Editing an antibody Fv against SdhE

The binder covers a surface made of helical segments and the chain's final loop on SdhE, a bacterial FAD assembly factor. All structures and binding outcomes here are computer predictions, not measurements. Residues are numbered sequentially along each chain, and binder residues are marked heavy or light.

Target: MNSSAPVTSSSPPPTGRDENEIVDPLAARRRRLHYRSWHRGTKEADILIGGFCDKHLADWGEAEIQWYEQLLEETDVDIMAWAIGTAPVPERYQGEIMSAMQALDYLSTP

Starting Fv: VH: DVQLQESGPGLVKPSQSLSLTCSVTGYSINSKYILSWIRQFPGNKLEWMGYINNKGNTGFNPSLKSRFSITRDTSKNQFFLKLNSVTTEDTATYYCTRRYVLILGLQFWGQGTSVTVSS VL: DIQLTQTTSSLSASLGDRVTISCRASQDATRRFNWYQQKPDGTVKLLIYYVDDLASGVPSRFTASGSGRDYSLAISNLEQEDIATYFCQQASTSGRTFGGGTKLEIK

A model of the two together, with the target as the first chain:
Amino acid sequence: MNSSAPVTSSSPPPTGRDENEIVDPLAARRRRLHYRSWHRGTKEADILIGGFCDKHLADWGEAEIQWYEQLLEETDVDIMAWAIGTAPVPERYQGEIMSAMQALDYLSTP
Amino acid sequence: DVQLQESGPGLVKPSQSLSLTCSVTGYSINSKYILSWIRQFPGNKLEWMGYINNKGNTGFNPSLKSRFSITRDTSKNQFFLKLNSVTTEDTATYYCTRRYVLILGLQFWGQGTSVTVSS
Amino acid sequence: DIQLTQTTSSLSASLGDRVTISCRASQDATRRFNWYQQKPDGTVKLLIYYVDDLASGVPSRFTASGSGRDYSLAISNLEQEDIATYFCQQASTSGRTFGGGTKLEIK
């Protein structure tokens, strides 16, 4: 049995995609998280949460995406207070992703 | 009230280094700030050059090809620009700016200092 | 890089007029869009940030709007002090870029 069936990824979008081509299984969740991150309802929350999302979202796997989906169900008042450091972070959110949010370096980039 | 003032030489020869100082004075209640250098060429084009934040982290416009650095002296409330290997194309008015991290607009500007690169 | 185009390089208007200055981005600027005023003496002030928020001390006769790639600044009830060059600016993750400026003169 020969497994040499061609897979072509050279076709231009939106044509020529091989049905066997692996796509990002988290793509819809990333799009929704990006939209939600930039539509918080105040400019300060949009900038902080959206800017953080812009820097990190593409690097996340399922566990990080699930963590972030839960975080975005919290109020912006709470998220902002945790990120800026004016309120303590709940134990369920402590960890590397929250530490990255508290770094605020994504606000320093252009 | 935050005030910024640029200082440094107005004339630099090609191939030398340009060094400028931004002195920051006045009251500021925000400790999470970004300081930046902006230049304006003859003909009015504005170019963002780079930033330094309150922790000392920096980021630069790629067009400057590592010729550019920003440093600071927090004890004097100063930050500095160094641009190496200048050419006449670096002739510009140089501005320093400061902003709060949650306001992406450049809130405070110095008066600008004119630099001519000429042999 | 996101390029910004201000197609009108200069504008002339009368005291009391309303003017609109347009700026078009080469890509979606995702609301990270600011406006600056540069007076003839070279001093620069932030007017508007995040599309439509007035900076501290800016009179309410300055307004702005936009989304995606199309943004505008409006100045109503023009006063002599509004003689200046107006720059748009975007602050996307790819970098900060400015429009070429629109010089406003009062007849």
């Amino acid at each position: 049995m020969n497994s040499s069936a061609p897979v072509t990824s050279s076709s231009p979008p939106p044509t020529g995609r091989d049905e066997n081509e692996i796509v990002d299984p988290l793509a819809a969740r990333r799009r929704r998280l990006h939209y939600r991150s930039w539509h918080r309802g105040t400019k300060e929350a949009d900038i902080l949460i959206g800017g953080f999302c812009d820097k990190h979202l593409a690097d996340w796997g399922e566990a990080e995406i699930q963590w972030y989906e839960q975080l975005l169900e919290e109020t912006d008042v709470d998220i902002m207070a945790w990120a800026i450091g004016t309120a303590p972070v709940p134990e369920r959110y402590q960890g590397e992703i929250m530490s990255a949010m508290q770094a605020l370096d994504y606000l320093s980039t252009p | 009230d935050v005030q910024l003032q640029e200082s440094g030489p107005g004339l630099v020869k090609p191939s030398q280094s340009l060094s400028l100082t931004c002195s920051v004075t006045g009251y500021s209640i925000n400790s999470k700030y970004i300081l930046s250098w902006i230049r304006q060429f003859p003909g009015n084009k504005l170019e963002w050059m780079g930033y330094i934040n309150n922790k000392g982290n920096t980021g630069f416009n790629p067009s400057l090809k590592s010729r550019f650095s920003i440093t600071r002296d927090t004890s004097k409330n100063q930050f500095f620009l160094k641009l190496n290997s200048v050419t006449t194309e670096d002739t510009a008015t140089y501005y320093c700016t400061r902003r709060y991290v949650l306001i992406l607009g450049l809130q405070f500007w110095g008066q600008g200092t004119s630099v001519t690169v000429s042999s | 890089d996101i390029q910004l185009t201000q197609t009108t390089s200069s504008l002339s208007a009368s005291l009391g007029d309303r003017v609109t200055i347009s700026c078009r981005a080469s890509q979606d600027a995702t609301r990270r869009f600011n406006w600056y005023q540069q007076k003839p003496d070279g001093t620069v002030k932030l007017l508007i940030y995040y599309v439509d928020d007035l900076a501290s001390g800016v009179p309410s006769r300055f307004t702005a709007s936009g989304s995606g790639r199309d943004y505008s600044l409006a100045i109503s009830n023009l006063e002599q002090e509004d003689i200046a060059t107006y720059f748009c600016q975007q602050a996307s993750t790819s970098g900060r870029t400015f429009g070429g400026g629109t010089k406003l003169e009062i007849k």

Each variant is compared with the parent sequence, the best design up to that point.

1. Heavy Ile34→Leu/Lys55→Ile. In CDR-H1, Ile34 rests against target Ser108, and in CDR-H2, Lys55 hydrogen-bonds to the backbone of target Ala103. Predicted binding is reduced, and no reliable pose emerges. Isoleucine cannot donate that bond and leucine branches differently, so either edit could be responsible.

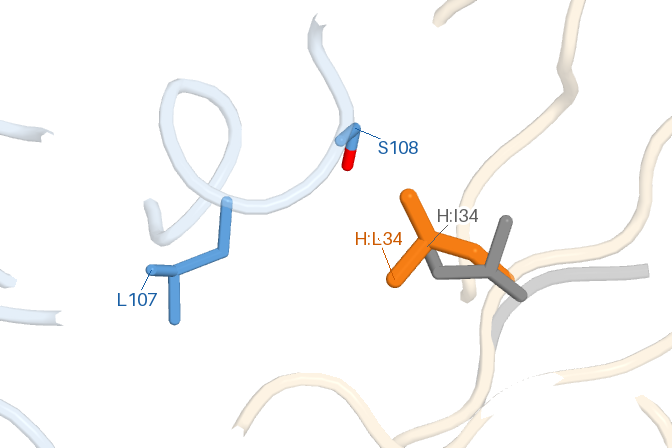
Heavy Ile34→Leu near target Leu107 and Ser108, with the old side chain gray, the new one orange and target residues blue. Each close-up shows one of several predicted models, with close polar atoms joined by dashes; some don't hold up in repeat predictions, and the text doesn't count them.

2. Heavy Arg99→Gly. This CDR-H3 arginine hydrogen-bonds to the backbone of target Leu107. The edit is predicted to be deleterious, and the Fv's placement becomes uncertain. Glycine has no side chain to reach the target's tail, which probably costs an anchor.

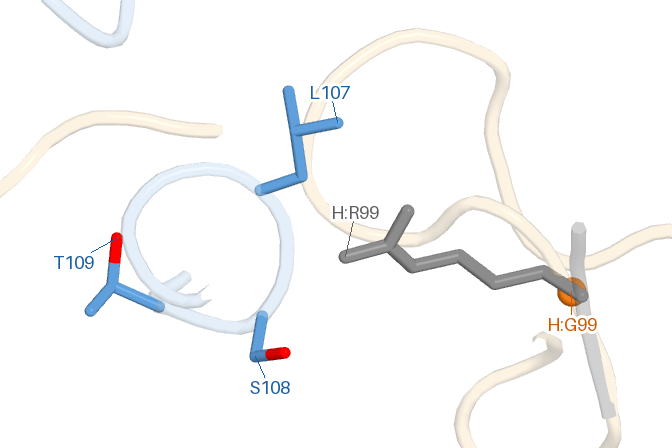
Heavy Arg99→Gly laid onto the parent's pose, with target Leu107, Ser108 and Thr109.

3. Heavy Val101→Asp/Leu102→Asn/light Thr93→His. Both CDR-H3 residues contact target Leu107, Leu102 also meets target Leu48, and Thr93 in CDR-L3 lies against target Asp54. Computed binding goes down, with no dependable pose. Polar groups are plausibly a poor match for the target's leucines, though the edits cannot be separated.

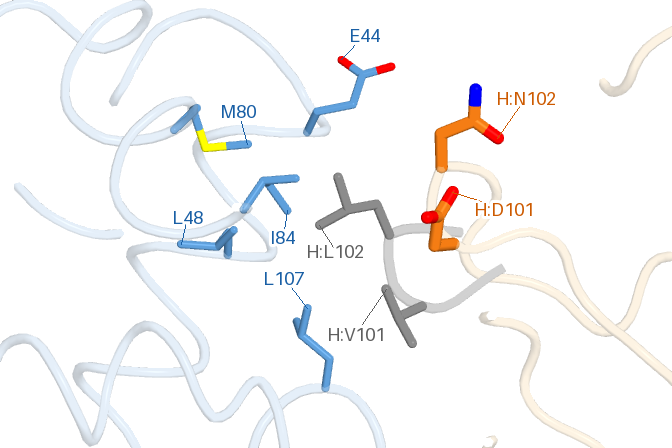
Heavy Val101→Asp/Leu102→Asn laid onto the parent's pose, with target Leu48, Ile84 and Leu107.

4. Light Asp53→Glu/Arg96→Thr. Asp53 in CDR-L2 forms a salt bridge with target Lys43, and Arg96 in CDR-L3 sits against target Pro110. The modelled interface improves, and this variant becomes the parent sequence. Both new residues keep those contacts. Heavy Arg99 adds a backbone hydrogen bond at target Ser108, while light Arg32 leaves target Trp38 and Asp54 for the backbone of Thr109. A smaller residue beside the proline may let the tail settle closer, but neither edit is tested alone.

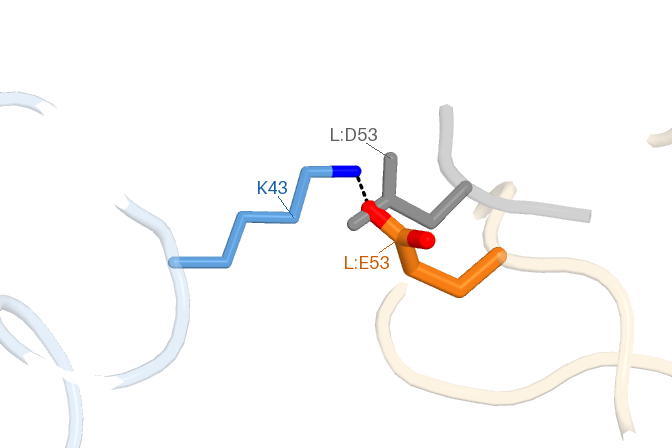
Light Asp53→Glu beside target Lys43.

5. Heavy Arg99→Gly/Leu102→Gly/light Glu53→Asp. Arg99 bonds to the target backbone from Leu107 to Thr109, Leu102 contacts target Leu48 and Ile84, and Glu53 pairs with target Lys43. Predicted binding is sharply reduced, and the pose is unresolved. Aspartate retains the charge, so the likelier cause is stripping both polar and hydrophobic contacts from CDR-H3.

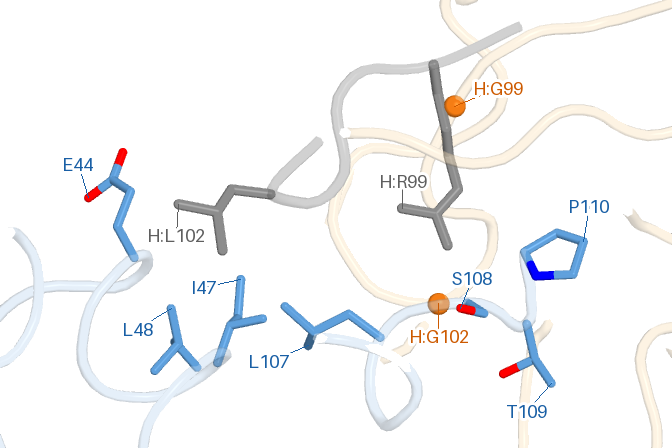
Heavy Arg99→Gly/Leu102→Gly laid onto the parent's pose, with target Leu48 and Leu107 through Pro110.

6. Heavy Leu106→Ile. This CDR-H3 leucine leans on target Pro110. The edit is computed to be unfavorable. Ile106 makes no lasting target contact, although heavy Lys32 gains target Ile84 and heavy Leu102 gains target Glu44. In this parent, branching nearer the backbone may keep the side chain from reaching the proline.

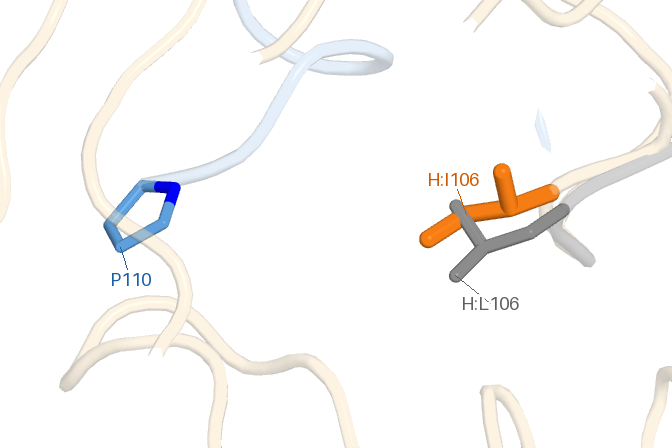
Heavy Leu106→Ile near target Pro110.

7. Heavy Asn54→Phe. This CDR-H2 asparagine has no consistent contact with the target. Computed binding goes up, and the edit is carried into the parent sequence. Phe54 settles against target Leu104, and neighboring heavy Lys55 against target Ala103. The ring probably buries hydrophobic surface that the small polar residue left uncovered.

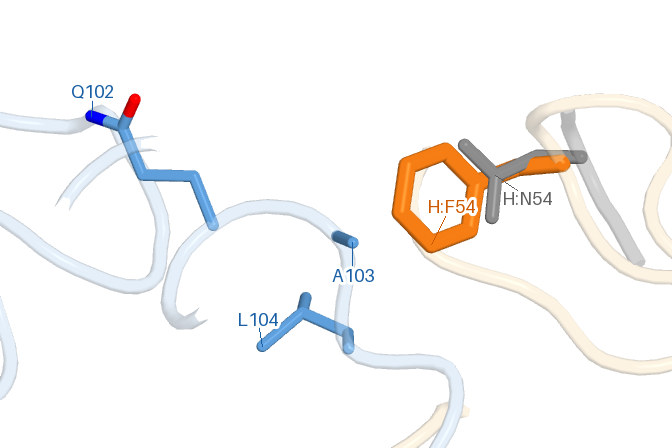
Heavy Asn54→Phe with target Gln102, Ala103 and Leu104.

8. Heavy Val101→Phe. The valine contacts target Leu104 and Leu107. The modelled interface deteriorates. Phe101 keeps both partners and adds target Ile84, while heavy Leu106 touches target Pro110, so the contacts do not explain the result. The ring may be too bulky to sit comfortably.

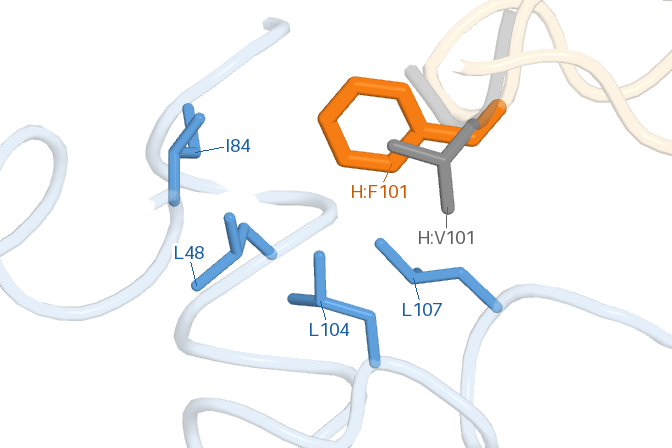
Heavy Val101→Phe among target Leu48, Ile84, Leu104 and Leu107.

9. Heavy Leu102→Phe/light Tyr49→Gly. Leu102 rests on target Leu48, while the framework tyrosine has no stable target contact in this parent. Predicted binding is essentially unchanged, and the parent sequence stays. Phe102 spreads across target Glu44, Leu48, Met80 and Ile84, and Gly49 stays clear of the target. There seems to be room for a ring at heavy 102, though the two edits could offset each other.

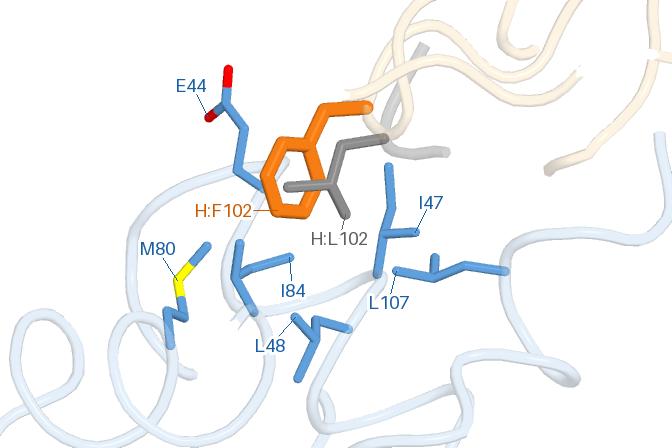
Heavy Leu102→Phe with target Glu44, Leu48, Met80 and Ile84.

10. Heavy Arg99→His. The arginine hydrogen-bonds to the backbone of target Leu107 and Ser108. Computed binding goes down. His99 only grazes those residues and Pro110, and new bonds from heavy Asn53 and Asn57 to the backbone of target Ala103 evidently do not compensate. Like glycine, histidine probably lacks the reach to hold the tail.

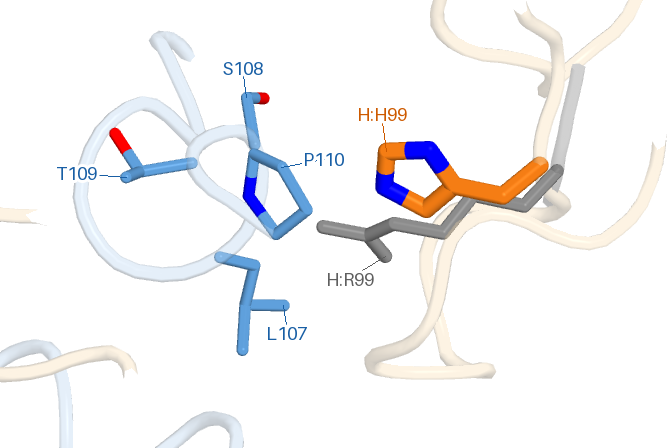
Heavy Arg99→His beside target Leu107 through Pro110.

11. Light Arg32→Glu. This CDR-L1 arginine hydrogen-bonds to the backbone of Pro110, the target's last residue. The edit is predicted to be strongly deleterious. The pose shifts: Glu32 bonds to target Ser108, and heavy Ile34 and Tyr51 move from that serine to Pro110. Glutamate cannot donate a hydrogen bond to backbone oxygens and may be repelled by the terminal carboxylate.

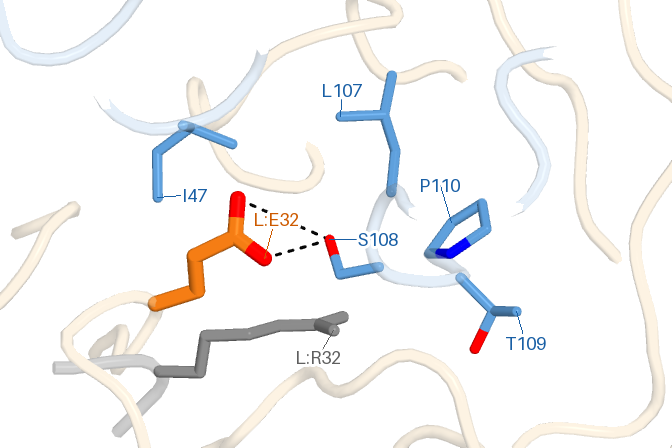
Light Arg32→Glu with target Ile47 and Leu107 through Pro110.

12. Heavy Ile103→Gly/light Arg31→Lys/Thr93→Lys. Ile103 in CDR-H3 and Arg31 in CDR-L1 hold no steady target contacts, and Thr93 just brushes target Pro110. Together the edits are predicted to be neutral, and none is kept. Gly103 and Lys31 remain out of contact, and Lys93 only skims target Asp54. These side chains appear peripheral, and small gains elsewhere may balance the loss of heavy Arg99's bond to target Ser108.

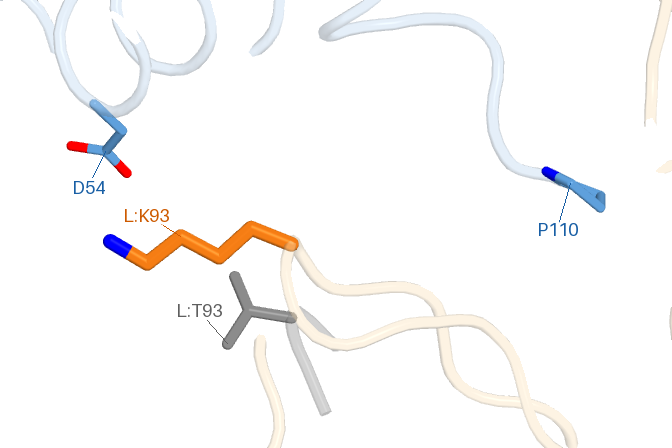
Light Thr93→Lys with target Asp54 and Pro110.

13. Heavy Arg99→His/light Tyr50→Trp. Arg99 holds the backbone of target Leu107 and Ser108, and Tyr50 in CDR-L2 lies on target Lys43 and Ile47. The modelled interface deteriorates markedly. His99 again makes only glancing contact, while Trp50 keeps the tyrosine's partners. The loss exceeds that of His99 alone, suggesting that the larger ring adds a cost the contacts do not reveal.

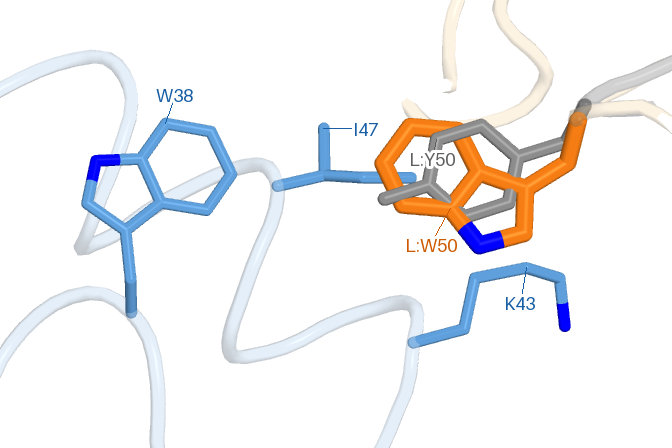
Light Tyr50→Trp with target Trp38, Lys43 and Ile47.

14. Heavy Leu102→Ala/light Gly95→Asn. Leu102 contacts target Leu48, and Gly95 in CDR-L3 makes faint contact with target Pro110. The pair is computed to be highly unfavorable, leaving no trustworthy pose. Alanine probably leaves hydrophobic surface uncovered, in line with the other variants that shrink or polarize heavy 102. Asparagine could also crowd the tail or strain its own loop.

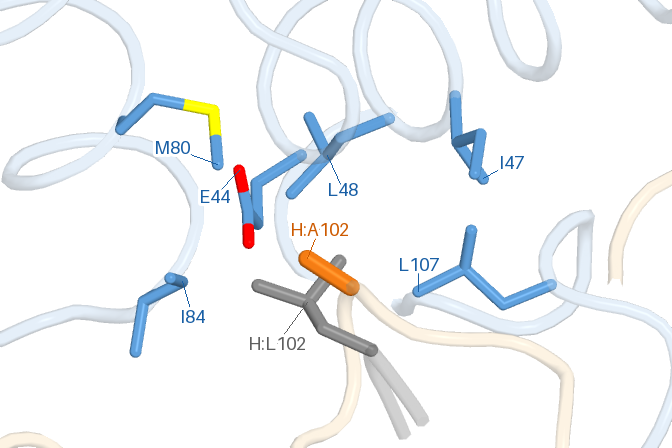
Heavy Leu102→Ala near target Ile47, Leu48, Met80 and Ile84.

15. Heavy Ile103→Gly/Leu106→Ile/light Glu53→Asp. Neither heavy residue has a persistent target contact in this parent, and Glu53 forms the salt bridge with target Lys43. Predicted binding is improved, and all three edits are kept. Asp53 preserves the bridge, Gly103 stays off the target, and Ile106 now meets target Pro110. Heavy Ser36 also gains Pro110, heavy Val101 gains target Ile84, and heavy Leu104 gains target Lys43, though heavy Arg99 loses its bond to target Ser108. Glycine may let CDR-H3 adjust so that isoleucine fits where it previously did not, but no single edit can be credited.

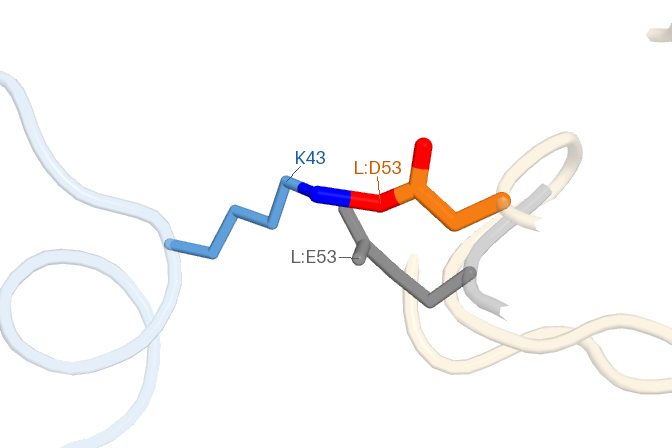
Light Glu53→Asp beside target Lys43.

This last variant is the best overall, with a confidently modelled interface and predicted binding greatly improved over the start. It carries heavy Asn54→Phe/Ile103→Gly/Leu106→Ile/light Arg96→Thr, with light 53 back at aspartate.

Final Fv: VH: DVQLQESGPGLVKPSQSLSLTCSVTGYSINSKYILSWIRQFPGNKLEWMGYINFKGNTGFNPSLKSRFSITRDTSKNQFFLKLNSVTTEDTATYYCTRRYVLGLGIQFWGQGTSVTVSS VL: DIQLTQTTSSLSASLGDRVTISCRASQDATRRFNWYQQKPDGTVKLLIYYVDDLASGVPSRFTASGSGRDYSLAISNLEQEDIATYFCQQASTSGTTFGGGTKLEIK

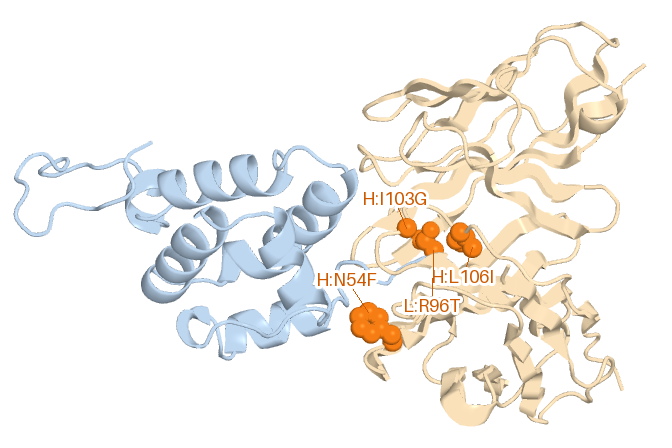
The final complex, with the target pale blue, the binder pale orange and side chains that differ from the start as orange spheres.

The predictions favor a binder that grips the target's tail, Leu107 through Pro110, with long hydrogen-bond donors: arginine at heavy 99 and light 32. Around target Pro110, the best model places heavy Ser36, Trp48 and Ile106 and light Thr96, although the isoleucine's value depends on its context.

On the hydrophobic patch of target Leu48, Ile84 and Leu104, they favor phenylalanine at heavy 54, a compact valine at heavy 101, and leucine or possibly phenylalanine at heavy 102. Target Lys43 and Ile47 are met by light Tyr50 and heavy Leu104, with either acidic residue at light 53 pairing with the lysine.

The predictions argue against shortening heavy Arg99, reversing the charge at light 32, or enlarging heavy 101 to phenylalanine. From combined edits only, they also caution against small or polar residues at heavy 102 and tryptophan at light 50.